# Fitting a minibinder to the surface of CheD

How can one small protein complement a surface that mixes greasy side chains, charges and exposed backbone? Burying nonpolar atoms is generally favorable, but a polar group stripped of water needs a new partner. That is the problem posed by this site on CheD, a probable chemoreceptor glutamine deamidase from Bacteriovorax.

Target sequence: MNENILCLNIGELIVTGDDVVISTTLGSCVSVCLYSSSKKTVGIIHYALPCFLENSEEGDDLRYGDRAIPILIEEMVKATKEPVTGLKAKIVGGANCFIRDSKGGLDDIGERNIEMAKKILKQFRIEIVGEHTGGDVGRKVLYYGLEGRLQVASLTKLE

Starting binder: MKKKKLKSKKLTKVEKEALKFAKEIVKKKGANSKLQYKVAKSQPKEDQPSFYVYFQNYILELQQ

Backbone model:
């Protein structure tokens, strides 16, 4: 059991070179997990929706992947002094915890979150070295500082 | 070696509503995903995507 566990909630981002464990819970939300092996530095964002809403008055909103992921990348570059291409990424989350057979709308949010992560990481030429995405159950995630190791447990479905 | 945490500042109206409904549903021995969907669809249409995601996330957290 790790003594230094940091909780990561929706719309939160952590970048650290410390030997800590970052914990988060994901349903349809996605976390992008970045790692610099040369600097032993990790970064992670937990975002809820793929695209920033046009009517939002807040400029930088970490609840949206199209805003949060570039910010995470920028913060990792600032912390490590390395080019973006030296970073590795893992993607986790984006479940469809929904049993109903409706198409579009709410039941594809997880998939759209995953697609946004892949789109932006490819635009920045950051290699995606792992993913634990999709499915129909939520996830409990531990992301380990220093080594960038991702540990994922599936949560029990709601009946 | 630097730790930096950034966050969105406050719960919006939609997030607060999602938390309220999540607490009620977990109190009733948890809801199935069909009920979760029905509750989300009962919200104002413009709020439904955000409500659904926060609602689902809060339920998962509260059941741990």
């Amino acid at each position: 059991m790790n003594e230094n566990i940091l909780c990561l909630n929706i719309g939160e981002l952590i970048v650290t070179g410390d030997d800590v464990v970052i914990s988060t819970t994901l349903g349809s939300c996605v976390s992008v997990c970045l790692y610099s092996s040369s600097k032993k530095t990790v970064g992670i964002i937990h975002y809820a929706l793929p695209c920033f809403l046009e009517n939002s008055e807040e400029g930088d909103d970490l609840r949206y992947g199209d805003r949060a992921i570039p910010i995470l990348i920028e913060e990792m570059v600032k912390a490590t002094k390395e080019p973006v291409t030296g970073l590795k990424a893992k993607i986790v989350g984006g479940a469809n915890c929904f049993i109903r057979d409706s198409k579009g709308g709410l039941d594809d949010i997880g998939e759209r979150n995953i697609e946004m992560a892949k789109k932006i990481l490819k635009q920045f030429r950051i290699e995606i070295v792992g993913e634990h995405t999709g499915g129909d159950v939520g996830r409990k995630v531990l992301y380990y500082g220093l080594e960038g190791r991702l540990q994922v447990a599936s949560l029990t479905k709601l009946e | 070696m630097k730790k930096k945490k950034l966050k969105s500042k406050k719960l919006t109206k939609v997030e607060k509503e999602a938390l309220k409904f999540a607490k009620e549903i977990v109190k009733k021995k948890g809801a199935n995903s069909k009920l979760q969907y029905k509750v989300a669809k009962s919200q104002p249409k413009e709020d439904q995507p955000s409500f659904y995601v926060y609602f689902q996330n809060y339920i998962l957290e509260l059941q741990q």

The 64-residue binder lays its opening strand alongside a strand of CheD and makes most other contacts through its second and third helices. Every structure and binding outcome here is a computer prediction, with nothing measured. Each design is compared with the working design, the best so far, which is initially the starting binder. Target residues are marked as CheD's or the target's, and all others belong to the binder.

## The third helix and its flanks

What happens with Lys2 to Ser and Tyr54 to Leu? Lys2, on the strand, only grazes CheD, while Tyr54, on the third helix, rests against the target's Ile10, Ala48 and Arg63. Predicted binding is reduced. Ser2 makes backbone hydrogen bonds to CheD's Thr16 and Gly17, but Leu54 retains only the target's Ile10, suggesting that leucine fills the space less well than a ring.

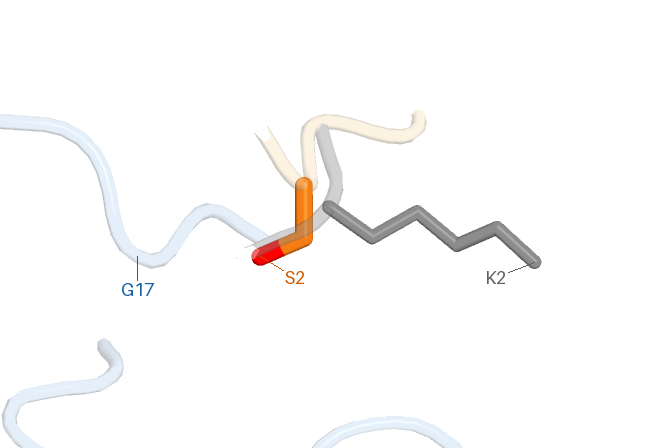
Lys2 to Ser near CheD's Gly17, with the old side chain gray, the new one orange and target residues blue. Each close-up shows one of several predicted models, with close polar atoms joined by dashes; the discussion ignores those that don't recur across predictions.

How does the third helix take Gln56 to Val and Leu60 to Ser? Gln56 hydrogen-bonds to CheD's Ser28 and touches its Gly27 and Cys97; Leu60 covers the target's Thr25 and Leu155. Computed binding goes down sharply, and no reliable placement of the binder emerges. Lost hydrogen bonds or lost nonpolar bulk could be responsible.

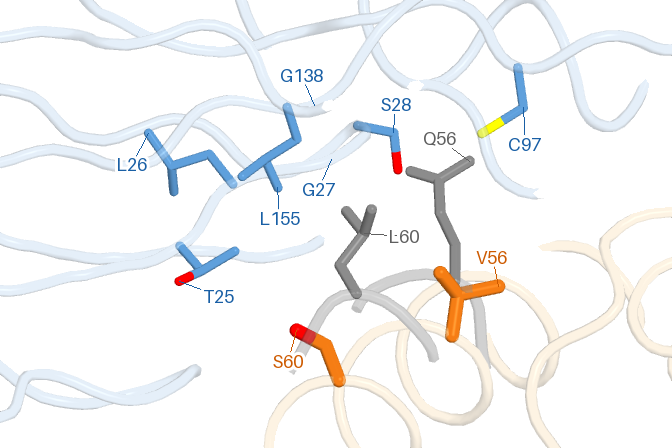
Gln56 to Val and Leu60 to Ser, with CheD's Thr25, Ser28, Cys97 and Leu155.

What about Leu60 to Val, together with Ile59 to Trp where the helix meets CheD's Leu158? This is a far poorer predicted binder. Trp59 keeps that contact, and Val60 touches the target's Thr25, Leu26 and Leu155, although Gln64 loses its hydrogen bond to CheD's Lys140. The altered shapes may unsettle the helix end, but the contacts hardly explain so large a drop.

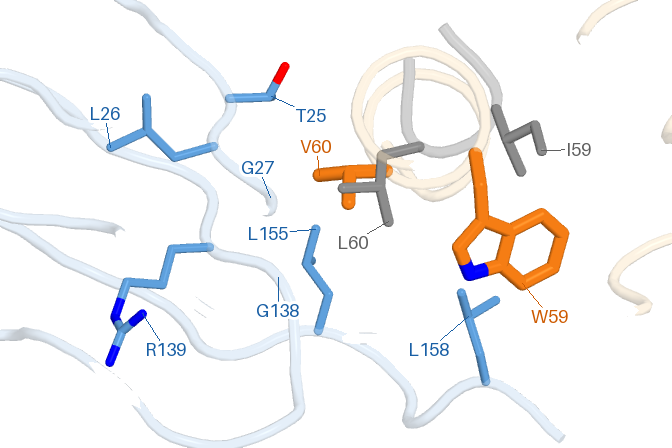
Ile59 to Trp and Leu60 to Val beside CheD's Thr25, Leu26, Leu155 and Leu158.

Do Lys7 to His and Tyr52 to Met matter? Lys7, in the loop after the strand, touches CheD's Glu12, and Tyr52 lies against the target's Leu106 and Ile109. Predicted binding is essentially unchanged, and neither replacement is kept. His7 has the same partner, while Met52 turns to CheD's Phe98, perhaps trading one greasy contact for another.

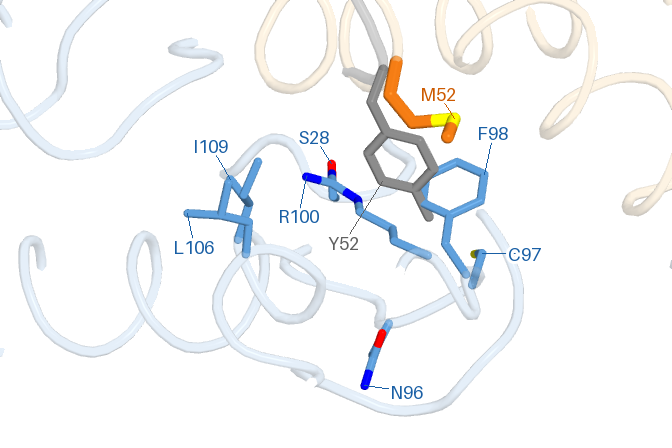
Tyr52 to Met among CheD's Phe98, Leu106 and Ile109.

What if Tyr54 to Leu comes with Phe21 to Ile, at a first-helix position with no lasting target contact? The design underperforms in silico. Ile21 stays off the interface, and Leu54 again gives up CheD's Ala48 and Arg63. The repetition points toward position 54, though Ile21 could affect the fold.

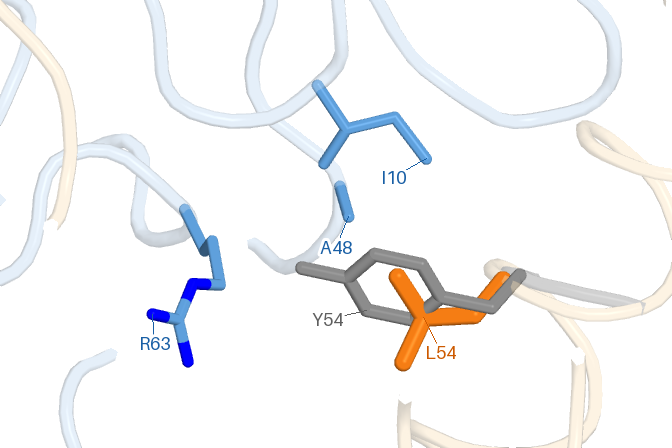
Tyr54 to Leu with CheD's Ile10, Ala48 and Arg63.

And if Tyr54 to Leu accompanies Asn32 to Ser, in a loop touching CheD's Glu159? Predicted binding is greatly reduced. Ser32 loses that contact, and Leu54 reaches only the target's Ile10. With three different companions, leucine has now fared poorly, which suggests that tyrosine's size or shape matters.

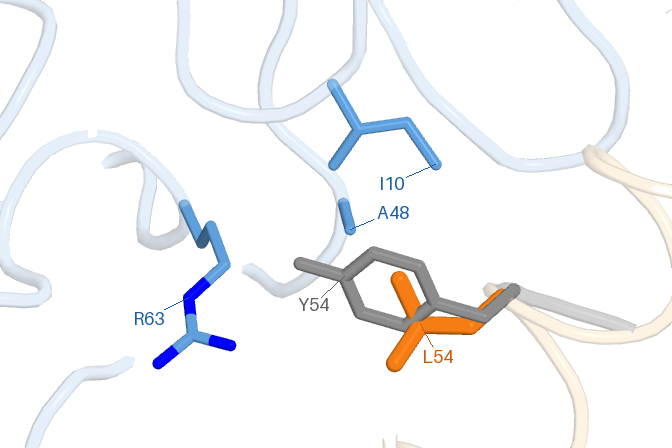
CheD's Ile10, Ala48 and Arg63 around the binder's Tyr54 to Leu replacement.

What follows from Asn57 to Gln and Ile59 to Met? Asn57 touches CheD's Ile10 and hydrogen-bonds to its Thr25 backbone; Ile59 leans on the target's Leu158. The pair is expected to hurt considerably. Gln57 adds a bond to CheD's Gly27 backbone, but Met59 disengages and Leu60 leaves the target's Leu155. The longer amide may displace the helix, or flexible methionine may settle less readily.

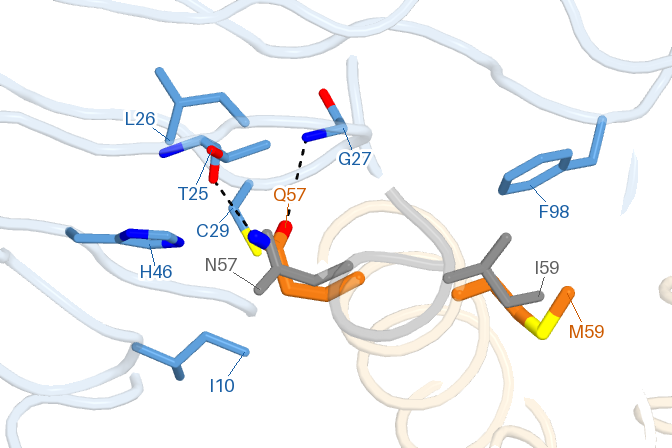
Asn57 to Gln and Ile59 to Met, with CheD's Ile10, Thr25 and Gly27.

## The charged rim and neighboring patches

How do Lys5 to Arg and Gln56 to Ile fare? Lys5 forms a salt bridge with CheD's Glu12 and bonds to its Cys7 backbone, while Gln56 bonds to the target's Ser28. Computed binding holds about level, so the working design stands. Arg5 preserves both interactions, and Ile56 moves onto CheD's Phe98. Glutamine's hydrogen bonds seem dispensable here, casting more suspicion on the earlier Leu60 to Ser.

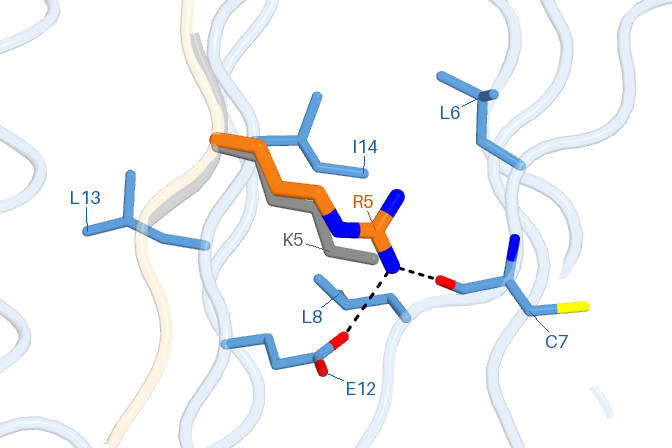
Lys5 to Arg beside CheD's Cys7, Glu12 and Ile14.

What of Lys4 to Glu and Gln64 to Phe, at opposite ends of the chain? Lys4 pairs with CheD's Val15 backbone and forms a salt bridge with its Glu75; Gln64 hydrogen-bonds to the target's Thr25 and Lys140. The design underperforms badly in silico and cannot be placed with confidence. Charge repulsion and a ring unable to make glutamine's bonds are both plausible causes.

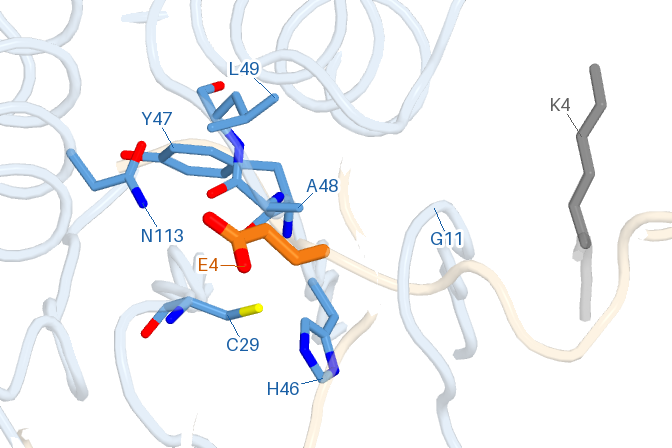
Lys4 to Glu, laid onto the earlier design's pose, with CheD's Gly11, Cys29, His46 and Ala48.

What do two charge reversals, Lys34 to Asp and Glu61 to Arg, bring? Lys34, on the second helix, has no regular target partner, and Glu61 rests on CheD's Thr25. Computed binding goes down. Yet Asp34 gains a salt bridge with the target's Arg100 and Arg61 keeps the old contact, so the contacts leave this result unexplained.

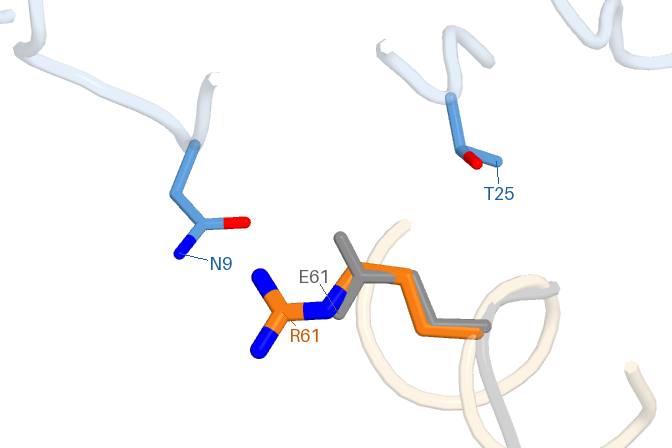
Glu61 to Arg near CheD's Asn9 and Thr25.

How does the interface respond to Ser8 to Asp and Tyr37 to Phe? Ser8 shares a backbone hydrogen bond with CheD's Gly11, and Tyr37 meets the target's Phe98 and Leu106. Predicted binding barely moves, and the pair is left behind. Asp8 lets go, while Phe37 lies against CheD's Ile99 and Leu106. This greasy patch apparently accepts a ring without a hydroxyl.

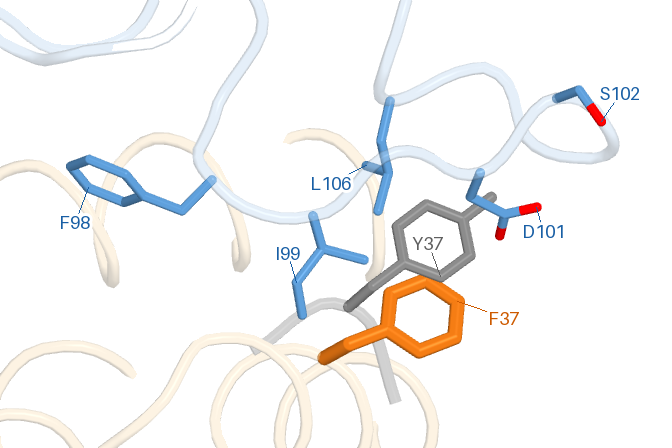
Tyr37 to Phe with CheD's Phe98, Ile99 and Leu106.

What comes of Asn32 to Arg and Ser50 to Phe? Asn32 touches CheD's Glu159, while Ser50, on the third helix, scarcely reaches the target's Leu49. Predicted binding is improved, and both replacements enter the working design. Arg32 keeps the same partner, but Phe50 spreads over CheD's Leu49 and Arg63. An aromatic face suits both leucine and arginine, making Phe50 the likelier contributor, though its effect is not isolated.

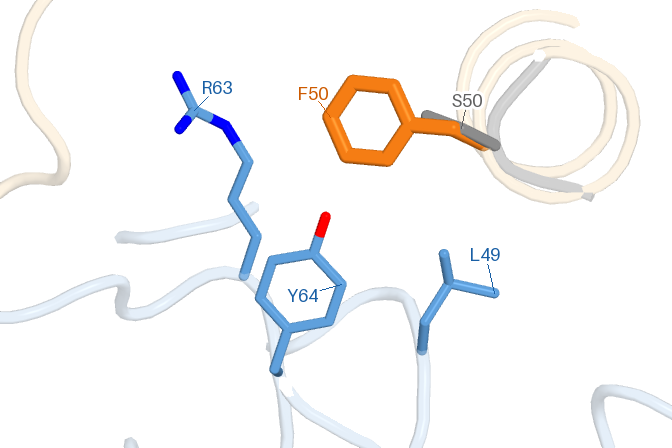
Ser50 to Phe beside CheD's Leu49, Arg63 and Tyr64.

## Around CheD's Gly27 and Arg63

Where do Val53 to Ala and Asn57 to Asp lead? Val53 sits against CheD's Ala48 and Ile109, and Asn57 bonds to the target's Thr25 backbone. Computed binding falls steeply. Ala53 no longer reaches CheD's Ile109, and Asp57 bonds instead to the target's Gly27 backbone and His46. Those bonds may not repay the cost of removing water from a charge, especially as nonpolar contact shrinks.

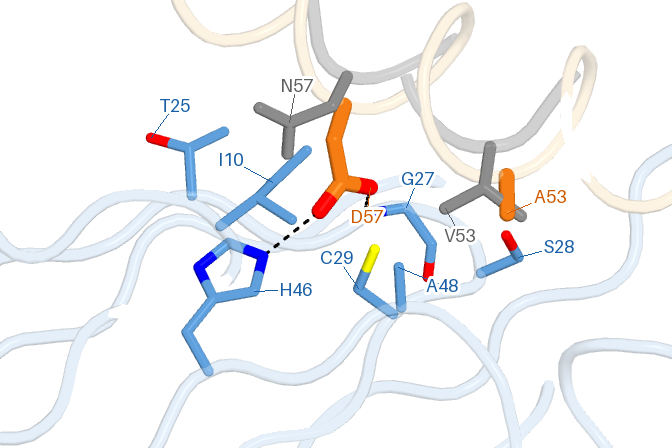
Val53 to Ala and Asn57 to Asp, with CheD's Thr25, Gly27, His46 and Ala48.

What happens when Lys2 to Met and Glu61 to Phe remove two charges? In the working design, Lys2's backbone bonds to CheD's Thr16 and Gly17, and Glu61 touches the target's Thr25. The result is a much poorer predicted binder. Met2 keeps only the bond to CheD's Gly17, Phe61 makes little contact, and Phe50 leaves the target's Arg63. The added hydrophobic surface probably finds little to cover.

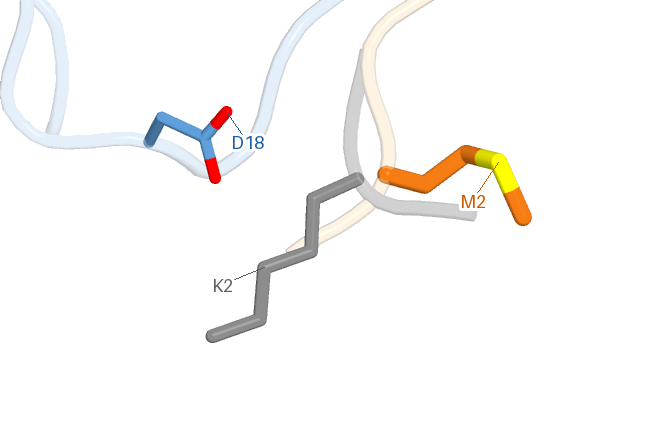
Lys2 to Met near CheD's Asp18.

How about Gln36 to Ile and Gln56 to Tyr? Both glutamines now touch CheD's Phe98, and Gln56 still bonds to its Ser28. This design outperforms the working design in silico and takes its place. Ile36 meets CheD's Cys97, Tyr56 spans its Gly27, Cys97 and Leu158, and Tyr52 takes over hydrogen bonding to the target's Ser28. Together the replacements may bury more surface while keeping that serine satisfied.

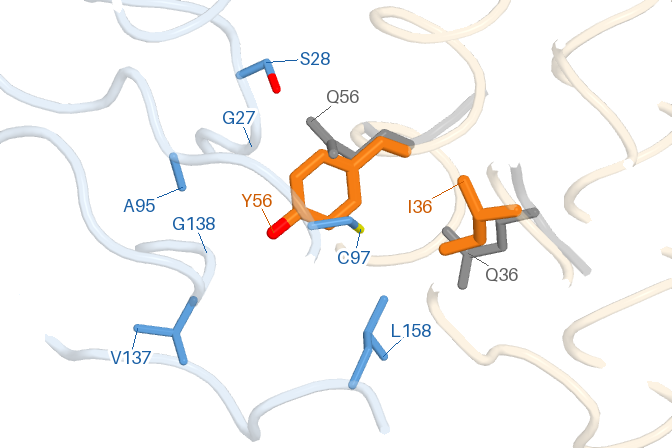
Gln36 to Ile and Gln56 to Tyr among CheD's Gly27, Ser28, Cys97 and Leu158.

Do Thr12 to Asp and Arg32 to Thr make a difference? Thr12, on the first helix, merely brushes CheD's Arg63, as Arg32 now does the target's Glu159. Computed binding goes up, and both are carried forward. Thr32 remains peripheral, while Asp12 forms a salt bridge with CheD's Arg63, which Leu6 and Leu11 also engage. The binder's strand shifts register too, so that Met1 replaces Lys4 opposite the target's Val15. The charge pair is a plausible cause, but the rearrangement may share the credit.

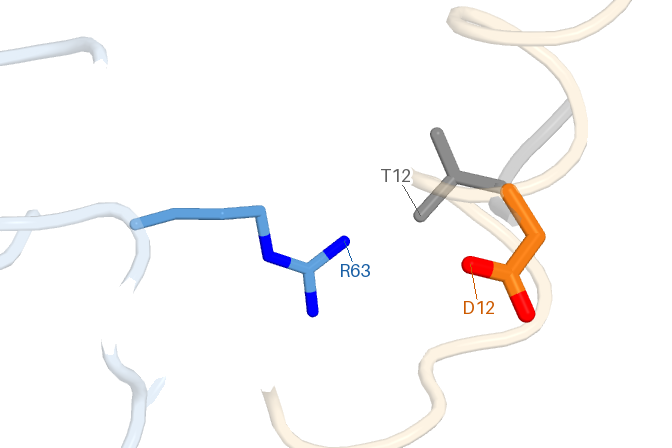
Thr12 to Asp beside CheD's Arg63.

In this setting, what do Lys2 to Ser and Asn57 to Asp do? Lys2 now holds the salt bridge to CheD's Glu12, and Asn57 bonds to the target's Gly27 backbone. Predicted binding is reduced. Ser2 loses the bridge and only skims CheD's Val15, while Asp57 adds a bond to its His46. Either the missing charge pair or a partly buried carboxylate could explain the decline.

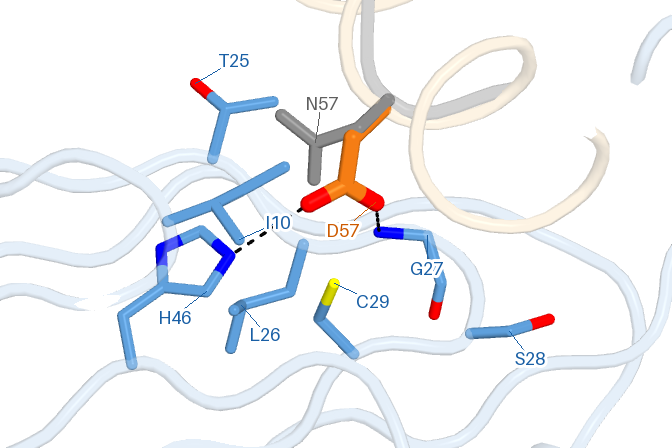
Asn57 to Asp with CheD's Ile10, Gly27, Cys29 and His46.

What if Asn57 to Asp comes instead with Ser8 to Asp, at a loop position now grazing CheD's Arg63? The combination is expected to hurt. Asp57 again bonds to the target's Gly27 and His46. Asp8 gains backbone hydrogen bonds to CheD's Asp61 and Arg63, but brings its charge near that aspartate. Repulsion may contribute, although Asp8 was tolerated earlier and Asp57 is the recurring suspect.

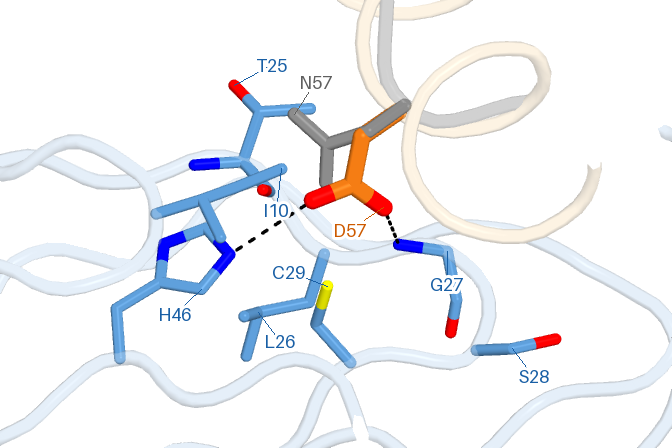
Asn57 to Asp alongside CheD's Thr25 through Cys29 and His46.

How do Val53 to Ala and Asn57 to Asp fare on this working design, where valine still touches CheD's Ala48 and Ile109 and asparagine its Ile10 and Gly27? The design underperforms in silico. Ala53 loses the target's Ile109, Asp57 exchanges CheD's Ile10 for its His46, and the salt bridges from Asp12 and Glu15 disappear. A poorer central fit may disturb distant contacts.

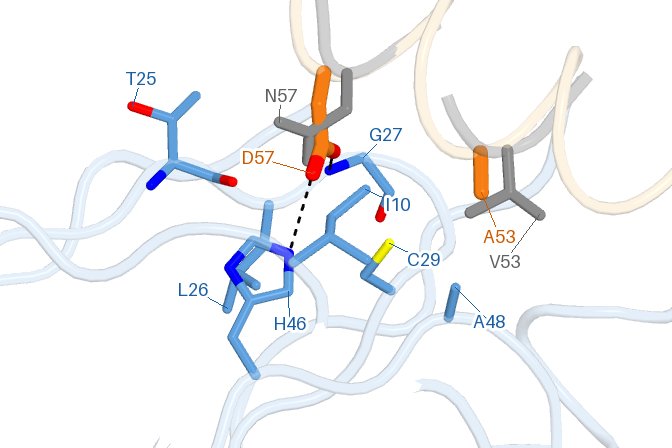
Val53 to Ala and Asn57 to Asp near CheD's Ile10, Gly27, His46 and Ala48.

## The whole interface

The best design overall carries Thr12 to Asp, Asn32 to Thr, Gln36 to Ile, Ser50 to Phe and Gln56 to Tyr. It is a far better predicted binder than the start, with a confidently modelled interface.

Its sequence: MKKKKLKSKKLDKVEKEALKFAKEIVKKKGATSKLIYKVAKSQPKEDQPFFYVYFYNYILELQQ

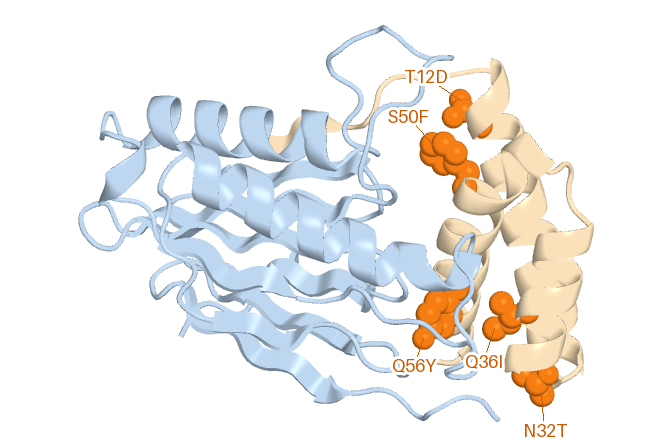
The whole complex, with CheD pale blue, the binder pale orange and side chains that differ from the start as orange spheres.

What, then, does CheD want? The predictions favor a third helix with substantial aromatic surface: Phe50 against the target's Leu49 and Arg63, Tyr54 against its Ile10, and Tyr56 across its Gly27, Cys97 and Leu158, with Ile36 nearby. They favor keeping aliphatic Val53, Ile59 and Leu60, and a short, neutral amide at position 57 facing CheD's backbone. Around the edge they favor matched charges, with Asp12 and Glu15 at the target's Arg63 and strand lysines at its Glu12 and Glu75, plus polar Gln64 by its Thr25 and Lys140.

The predictions disfavor designs that shrink positions 53, 54 or 60, lengthen or charge position 57, put Arg or Phe at 61, or combine an acidic residue at 4 with Phe at 64. Because replacements come in pairs, each preference is an inference, best supported where it recurs, as with Tyr54 and Asn57.